The target is an ACT domain-containing protein from Spirochaetota, possibly just one domain of it: MKNHALLTAFGADRVGIVDDLTSLILAARCNVEESRMSVLGGEFAVILLFSGDQTDVRRLLKELPGGAGALGLQVSLKETAPPQPDPAARPYLLATTSLDTPGIVHAVTSLLRKHRVNILDLETDTAPAPWTGAPMFHMRARLSVPGAVGQLREELAELETQSNLDIRLTPVIPDAAGE

The starting binder is a nanobody, numbered sequentially rather than by an antibody scheme: QVQLVESGGGPVEAGGSLRLSCAASGRTFSRYSYAWFRQAPGKEREFLSVLPRSVDTASIADSVKGRFTMSRDPAKITVYLQMNGLKPEDTAVYYCAAFNPSRLGRGQTLEELADWGQGTQVTVSS

Here is the predicted structure of the unmutated complex.
């Protein structure tokens, strides 16, 4: 039976930082299960789930802060549960495009909360529109939607009209089953 | 693949020092991360240290921190383990491993991913 731990880390970005962090985990005989990594501004940040035998995981929990510090990373670690897909919920991708106006993220996430939708990840950026060059706001989120999606779609359509957003909600074929 | 040959082991008295060498061949030295492990009779291989390929500062296991250090010499294409203050419980076969962290595949073990040396025996007498 494998033990699991969550790692969060950040520090100044540089070439090779992911490889170096991975080297520490692999050498401890642990495996990276899932990760989300990003560079924002000049900073590297990661959220990472790793696993291994109980002894290896617990040793890495104790030793990794020092090793990661030598890489220029500050880390936090917590032992946690194995990945558990929720069979009652369906994965969806949400994408929005709009002019860059305040409150877009809040409006969308408030509607998702009303429908008890869990946001698994969310990213935003601003990019110039292809023809006009106007700053356009983009949001993309991976969602876990409980139950029927129909009412959520209707309310997203209302928000689309009220806030001049382009909203797309697309189901995802489950990675393990639909690959 | 890289070929690895450990050397520098042997008998030593408690409190003594040894420097293990791991000579690499066949591939660009800077492409790999390197690690040292040891295996005492009847036990699983124990992690000692890792030197990620992009830095010169090794991460050392708590069990040997303060006594063991790890380094590399690109000119000699060699990785070292300096062992000081040796104790009888340090008696083991010591192994060098080389691995490319960019080739990480889901489900692969270190044993599958890494190239391993043949090992060098260290025996610490009381």
């Amino acid at each position: 039976m494998k033990n699991h731990a969550l790692l969060t880390a950040f520090g100044a970005d540089r070439v090779g930082i992911v490889d170096d962090l991975t080297s520490l985990i692999l050498a401890a005989r642990c495996n990276v299960e899932e990760s989300r990594m990003s560079v924002l501004g000049g900073e590297f940040a990661v959220i990472l789930l790793f696993s291994g035998d109980q002894t290896d995981v617990r040793r890495l929990l104790k030793e990794l802060p020092g090793g990661a510090g030598a890489l220029g990373l500050q880390v936090s670690l917590k032992e946690t549960a194995p990945p558990q897909p929720d069979p009652a919920a369906r994965p969806y991708l949400l994408a929005t495009t709009s002019l860059d106006t305040p409150g877009i993220v809040h409006a969308v996430t408030s509607l998702l909360r009303k429908h008890r939708v869990n946001i698994l990840d969310l990213e935003t950026d601003t990019a110039p529109a292809p023809w006009t060059g106007a700053p356009m706001f983009h949001m993309r989120a991976r969602l876990s939607v409980p139950g029927a999606v129909g009412q959520l779609r209707e309310e997203l359509a209302e928000l689309e009209t009220q806030s001049n957003l382009d909203i797309r909600l697309t189901p995802v074929i489950p990675d393990a089953a639909g690959e | 693949q890289v070929q690895l040959v450990e050397s520098g082991g042997g008998p030593v008295e408690a409190g003594g020092s040894l420097r293990l060498s791991c000579a690499a061949s066949g591939r660009t030295f800077s492409r790999y991360s390197y690690a040292w492990f040891r295996q005492a009779p009847g036990k699983e291989r124990e992690f000692l240290s890792v030197l990620p390929r992009s830095v010169d500062t090794a991460s050392i296991a708590d069990s040997v921190k303060g006594r063991f250090t790890m380094s590399r010499d690109p000119a000699k294409i060699t990785v070292y383990l300096q062992m000081n203050g040796l104790k009888p419980e340090d008696t083991a076969v010591y192994y060098c491993a080389a691995f490319n962290p960019s080739r990480l595949g889901r489900g692969q073990t270190l044993e599958e991913l890494a190239d391993w040396g043949q090992g060098t025996q260290v025996t610490v007498s009381s």

The site centers on a target helix running through Asp19, Asp20, Ser23, Leu24, Leu26 and Ala27, flanked by a second helix and by the stretch from Arg29 to Glu33. Every structure and outcome here is calculated, and none comes from a laboratory measurement. Each mutant is built on the incumbent, the best design so far, and compared with it.

What does Leu110Gly do, in a CDR3 position that only brushes target Leu26 and Ala27? The mutant comes out behind in the prediction, with no reliable placement on the target. Glycine may loosen the loop or remove useful nonpolar cover.

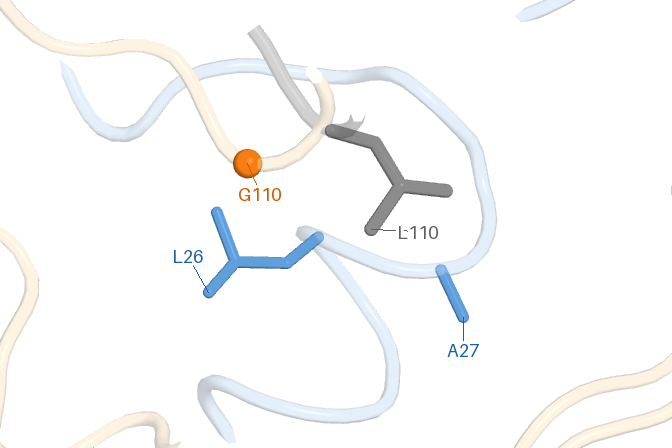
Leu110Gly near target Leu26 and Ala27, with the old side chain gray, the new one orange and target residues blue. The close-ups each come from a single predicted structure, whose polar contacts are dashed; the discussion ignores those that don't recur across predictions.

How do Ser54Asn, Ser102Asp and Arg106Pro fare together? The serines hydrogen-bond to target Asp20 and Asp19 respectively, and the arginine forms a salt bridge with target Glu33. The result is a large predicted loss and no dependable pose. An aspartate beside target Asp19 may be repelled, though the substitutions cannot be separated here.

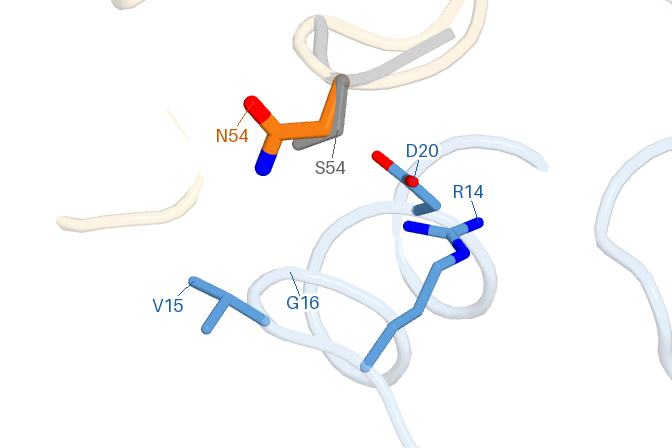
Ser54Asn, laid onto the earlier pose, near target Arg14, Val15, Gly16 and Asp20.

What about Ser54Asp, Ser59Asp and Leu104Val? Ser54 bonds to target Asp20, Ser59 grazes target Leu24 and Gly67, and Leu104 rests against target Leu26 and Val32. The calculation strongly disfavors the trio and settles on no arrangement. Placing an acid opposite target Asp20 is one plausible cause.

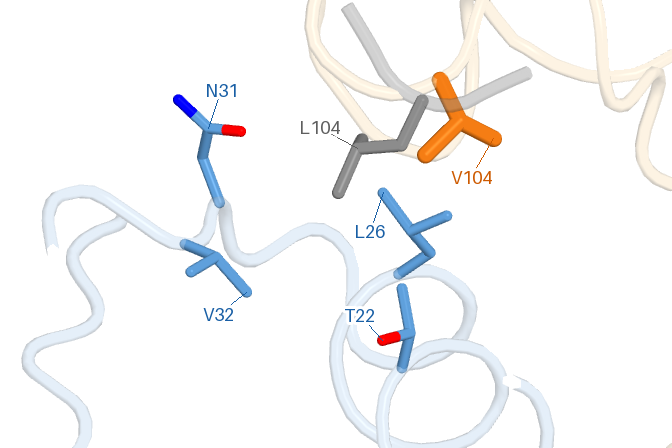
Leu104Val, laid onto the earlier pose, near target Thr22, Leu26, Asn31 and Val32.

What happens with Arg106Pro alone, replacing the salt-bridge partner of target Glu33? Predicted binding is about unchanged. Proline makes no consistent target contact, so the bridge appears dispensable, and the earlier loss probably involved the serine substitutions.

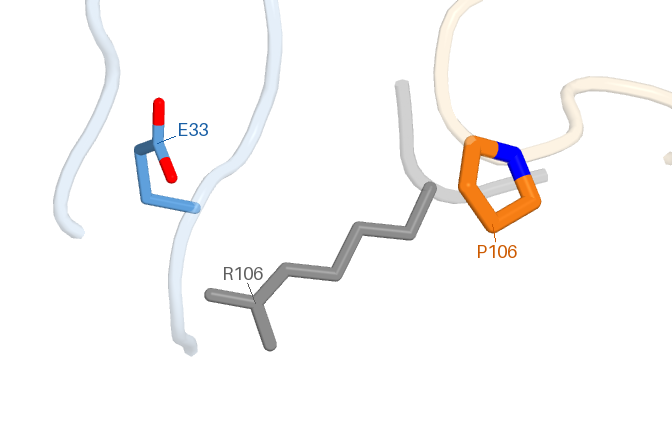
Arg106Pro near target Glu33.

How does Leu104Ala change things, shortening the side chain that meets target Leu26 and Val32? It brings a large predicted gain and becomes the incumbent. Alanine still touches target Leu26 but not Val32, and binder Val50 loses contact with target Ser23. Those losses do not explain the gain, though a smaller residue may let CDR3 settle more comfortably. Valine, tried only with other substitutions, cannot test that idea.

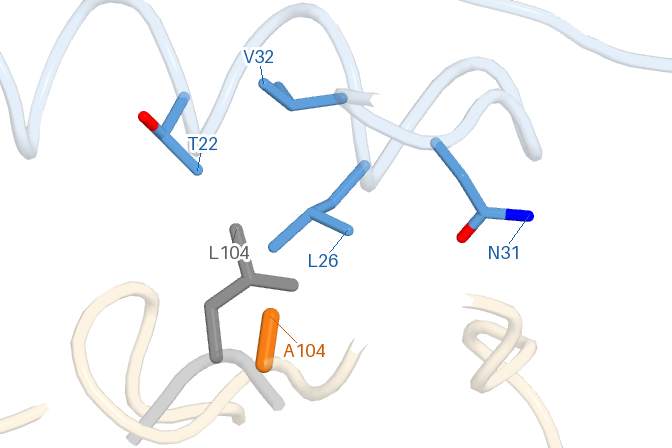
Leu104Ala near target Thr22, Leu26, Asn31 and Val32.

What follows from adding Asn100Asp, Arg106Lys and Thr109Tyr? Neither Asn100 nor Thr109 holds a target contact, and Arg106 now only skims target Glu33 and Glu179. This mutant is a better predicted binder, and all three substitutions carry forward.

Tyr109 lies against target Lys2, Arg29, Cys30 and Asn31 and hydrogen-bonds to target Ser51. Lys106 leans on target Glu33, while Asp100 makes no lasting contact. Elsewhere, binder Gly105 gains a backbone hydrogen bond to target Asn31, binder Leu113 reaches target Leu26, and binder Ser102 loses its bond to target Asp19. Tyrosine's broad ring and hydroxyl suit this partly polar surface, but its contribution is not isolated.

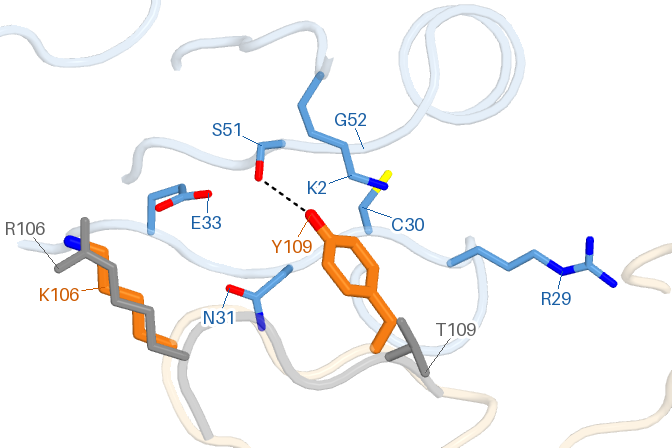
Thr109Tyr and Arg106Lys near target Lys2, Arg29, Cys30, Asn31, Glu33 and Ser51.

What does Ser33Gln do in CDR1, where serine hydrogen-bonds to target Ser23? It falls far behind in the prediction, without a trustworthy pose. Glutamine can also form hydrogen bonds, but is probably too long for this close approach to the helix.

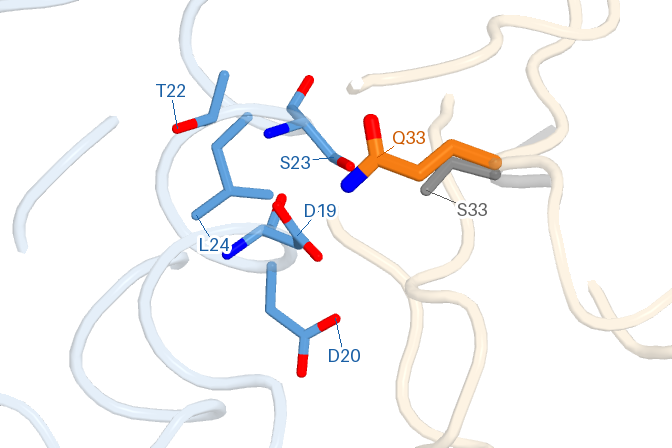
Ser33Gln, laid onto the earlier pose, near target Asp19, Asp20, Thr22, Ser23 and Leu24.

And Glu111Tyr, at the residue that forms a salt bridge with target Arg29? The mutant is expected to be a much weaker binder, and its placement is unresolved. A neutral ring cannot balance arginine's charge, which suggests that this pairing matters.

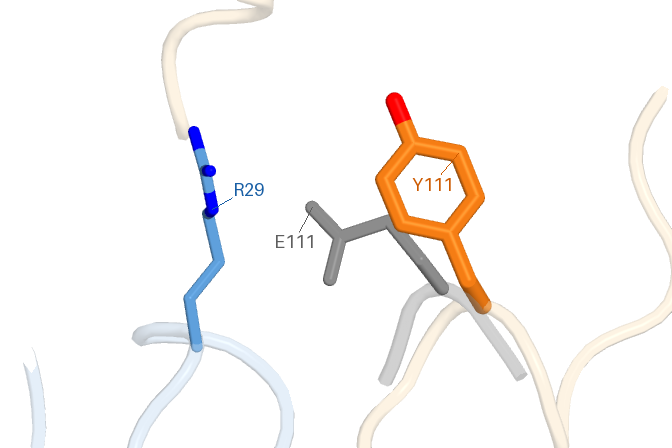
Glu111Tyr near target Arg29.

Where do Ser33Thr, Gln108Tyr and Tyr109Arg lead? Ser33 bonds to target Ser23, Gln108 makes a backbone hydrogen bond to target Asn31, and Tyr109 covers the patch around target Cys30 and Ser51. The calculation disfavors the combination.

Thr33 and Tyr108 preserve their predecessors' bonds, but Arg109 finds no stable partner, and binder Gly105 and Gly107 let go of target Asn31. Binder Pro52 trades target Ser23 for Leu71, and binder Phe99 adds target Ala27. Losing the ring at 109 is a likely contributor, as is placing a positive charge near target Lys2 and Arg29.

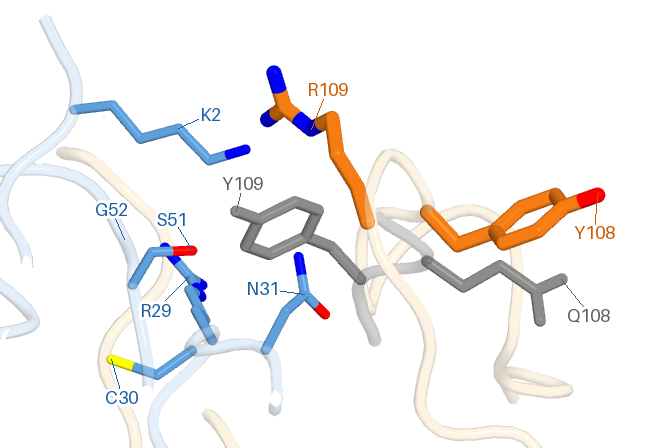
Tyr109Arg and Gln108Tyr near target Lys2, Arg29, Cys30, Asn31 and Ser51.

What comes of Ser54Pro, Tyr109Phe and Glu111Val? The original residues bond to target Asp20, Ser51 and Arg29 respectively. A large predicted loss follows, with no convincing complex. Each replacement removes a polar group used in those bonds, so any of them could be responsible.

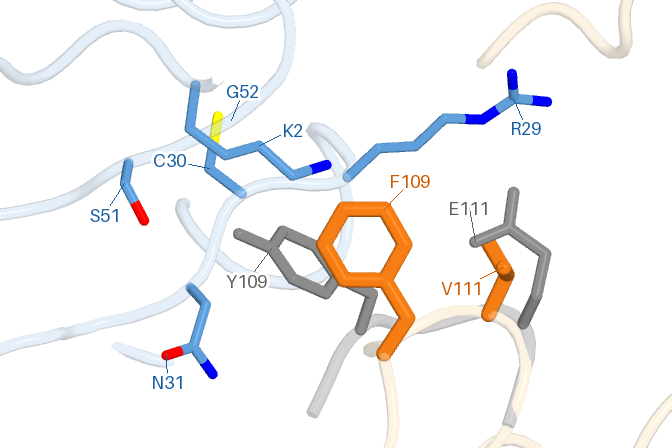
Tyr109Phe and Glu111Val, laid onto the earlier pose, near target Lys2, Arg29, Cys30, Asn31 and Ser51.

How does Val50Ala fare in CDR2, where valine nestles against target Leu24 and Ala27? It is a far poorer predicted binder and cannot be placed reliably. Trimming valine probably leaves a gap over the nonpolar face of the helix.

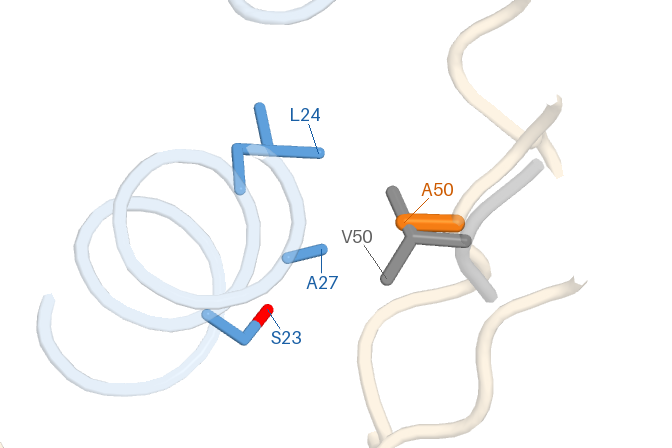
Val50Ala near target Ser23, Leu24 and Ala27.

What is the effect of Ser33Gly, Thr57Lys and Gly107Thr? Ser33 bonds to target Ser23, Thr57 just reaches target Ala70, and Gly107 bonds through its backbone to target Asn31. The mutant comes out far behind in the prediction, its pose uncertain. The missing hydroxyl at 33 could explain this, as could a branched residue straining the loop at 107.

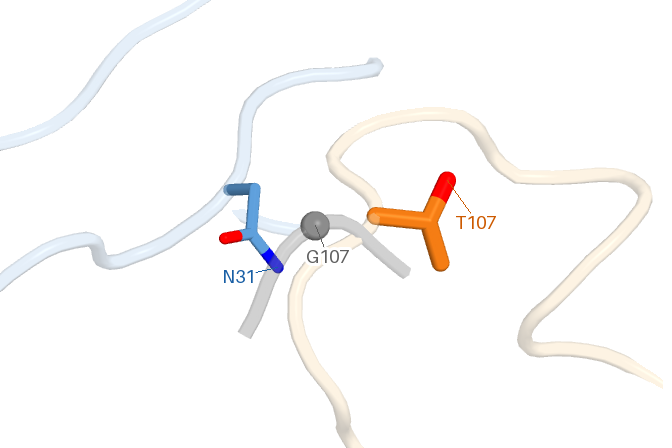
Gly107Thr, laid onto the earlier pose, near target Asn31.

What if the same positions, facing target Ser23, Ala70 and Asn31, receive Ser33Ile, Thr57Val and Gly107Thr? The predicted loss is again large, and no clear pose emerges. Both mutants lack the hydroxyl at 33 and share Thr107, so those explanations remain entangled.

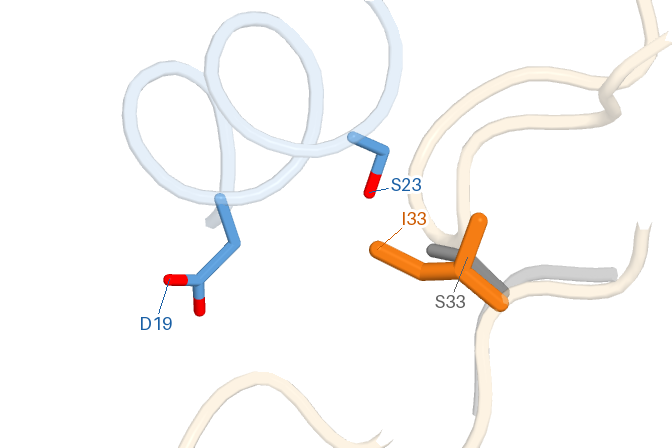
Ser33Ile, laid onto the earlier pose, near target Asp19 and Ser23.

How does Ser33Lys fare by itself, in place of the serine bonded to target Ser23? The calculation strongly disfavors it and gives no secure placement. Despite the target's nearby acids, lysine seems, like glutamine, too long to fit.

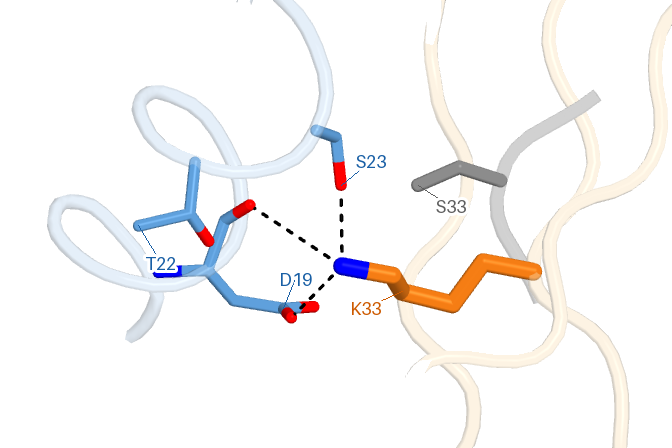
Ser33Lys near target Asp19, Thr22 and Ser23.

What does Gly105Pro do to a residue whose backbone bonds to target Asn31? The prediction is essentially level, so the incumbent stays. Proline keeps the bond, presumably through its carbonyl, suggesting that the loop accepts rigidity here. Binder Pro101 gains contact with target Ser23, while binder Gly107, Tyr109 and Leu110 lose contact with target Asn31, Arg29 and Leu26 respectively.

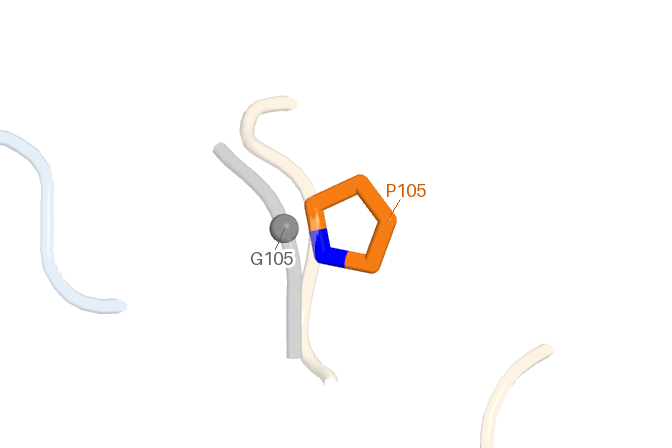
Gly105Pro, with no target residue close enough to be drawn.

And Leu110Phe, where leucine now sits against target Leu26? Predicted binding is about the same, and the substitution is not kept. The ring spans target Leu26, Ala27 and Arg29, while binder Thr57 and Phe99 gain contact with target Ala70 and Ala27. However, binder Gly105, Gly107 and Gln108 lose their backbone bonds to target Asn31, perhaps offsetting the extra packing.

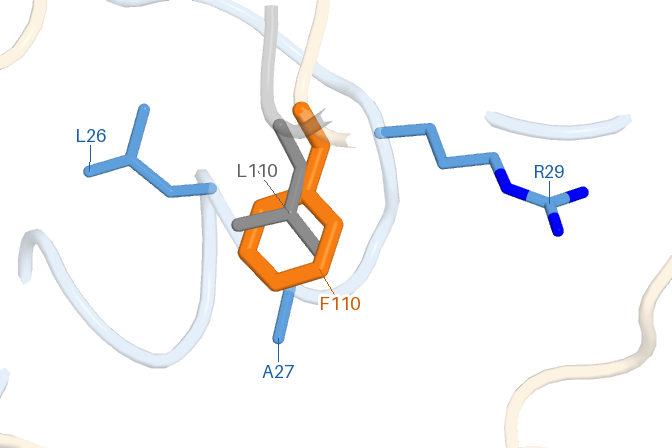
Leu110Phe near target Leu26, Ala27 and Arg29.

The best design overall carries Asn100Asp, Leu104Ala, Arg106Lys and Thr109Tyr: QVQLVESGGGPVEAGGSLRLSCAASGRTFSRYSYAWFRQAPGKEREFLSVLPRSVDTASIADSVKGRFTMSRDPAKITVYLQMNGLKPEDTAVYYCAAFDPSRAGKGQYLEELADWGQGTQVTVSS

It is expected to be a much stronger binder than the start, although its modelled interface is only moderately certain.

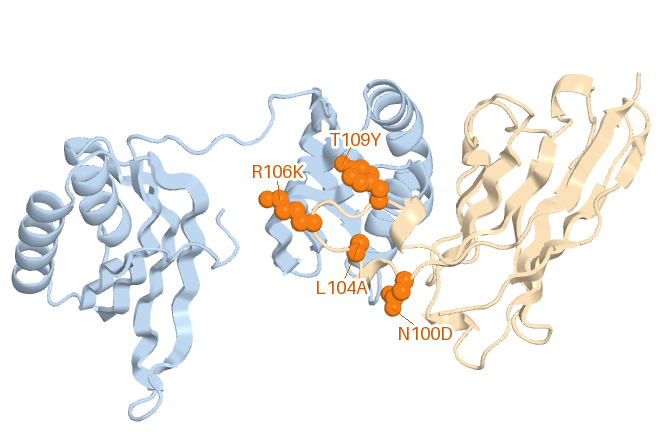
The whole final complex, with the target pale blue, the binder pale orange and the substituted side chains as orange spheres.

The predictions favor a binder that covers target Leu24, Leu26 and Ala27 with nonpolar side chains of the appropriate size: valine at 50, a small alanine at 104, and leucine or phenylalanine at 110, alongside Phe99. Around that patch they favor a short hydroxyl side chain at 33 for target Ser23 and an acid at 111 for target Arg29. With less certainty, they favor serine at 54 for target Asp20, tyrosine at 109 reaching target Ser51, and a CDR3 backbone that bonds to target Asn31.

Positions 105 and 106 appear tolerant. The calculations argue against long side chains at 33, trimming Val50, glycine at 110 and replacing the acid at 111. On the evidence of combined substitutions only, they also caution against threonine at 107 and acids facing target Asp19 and Asp20.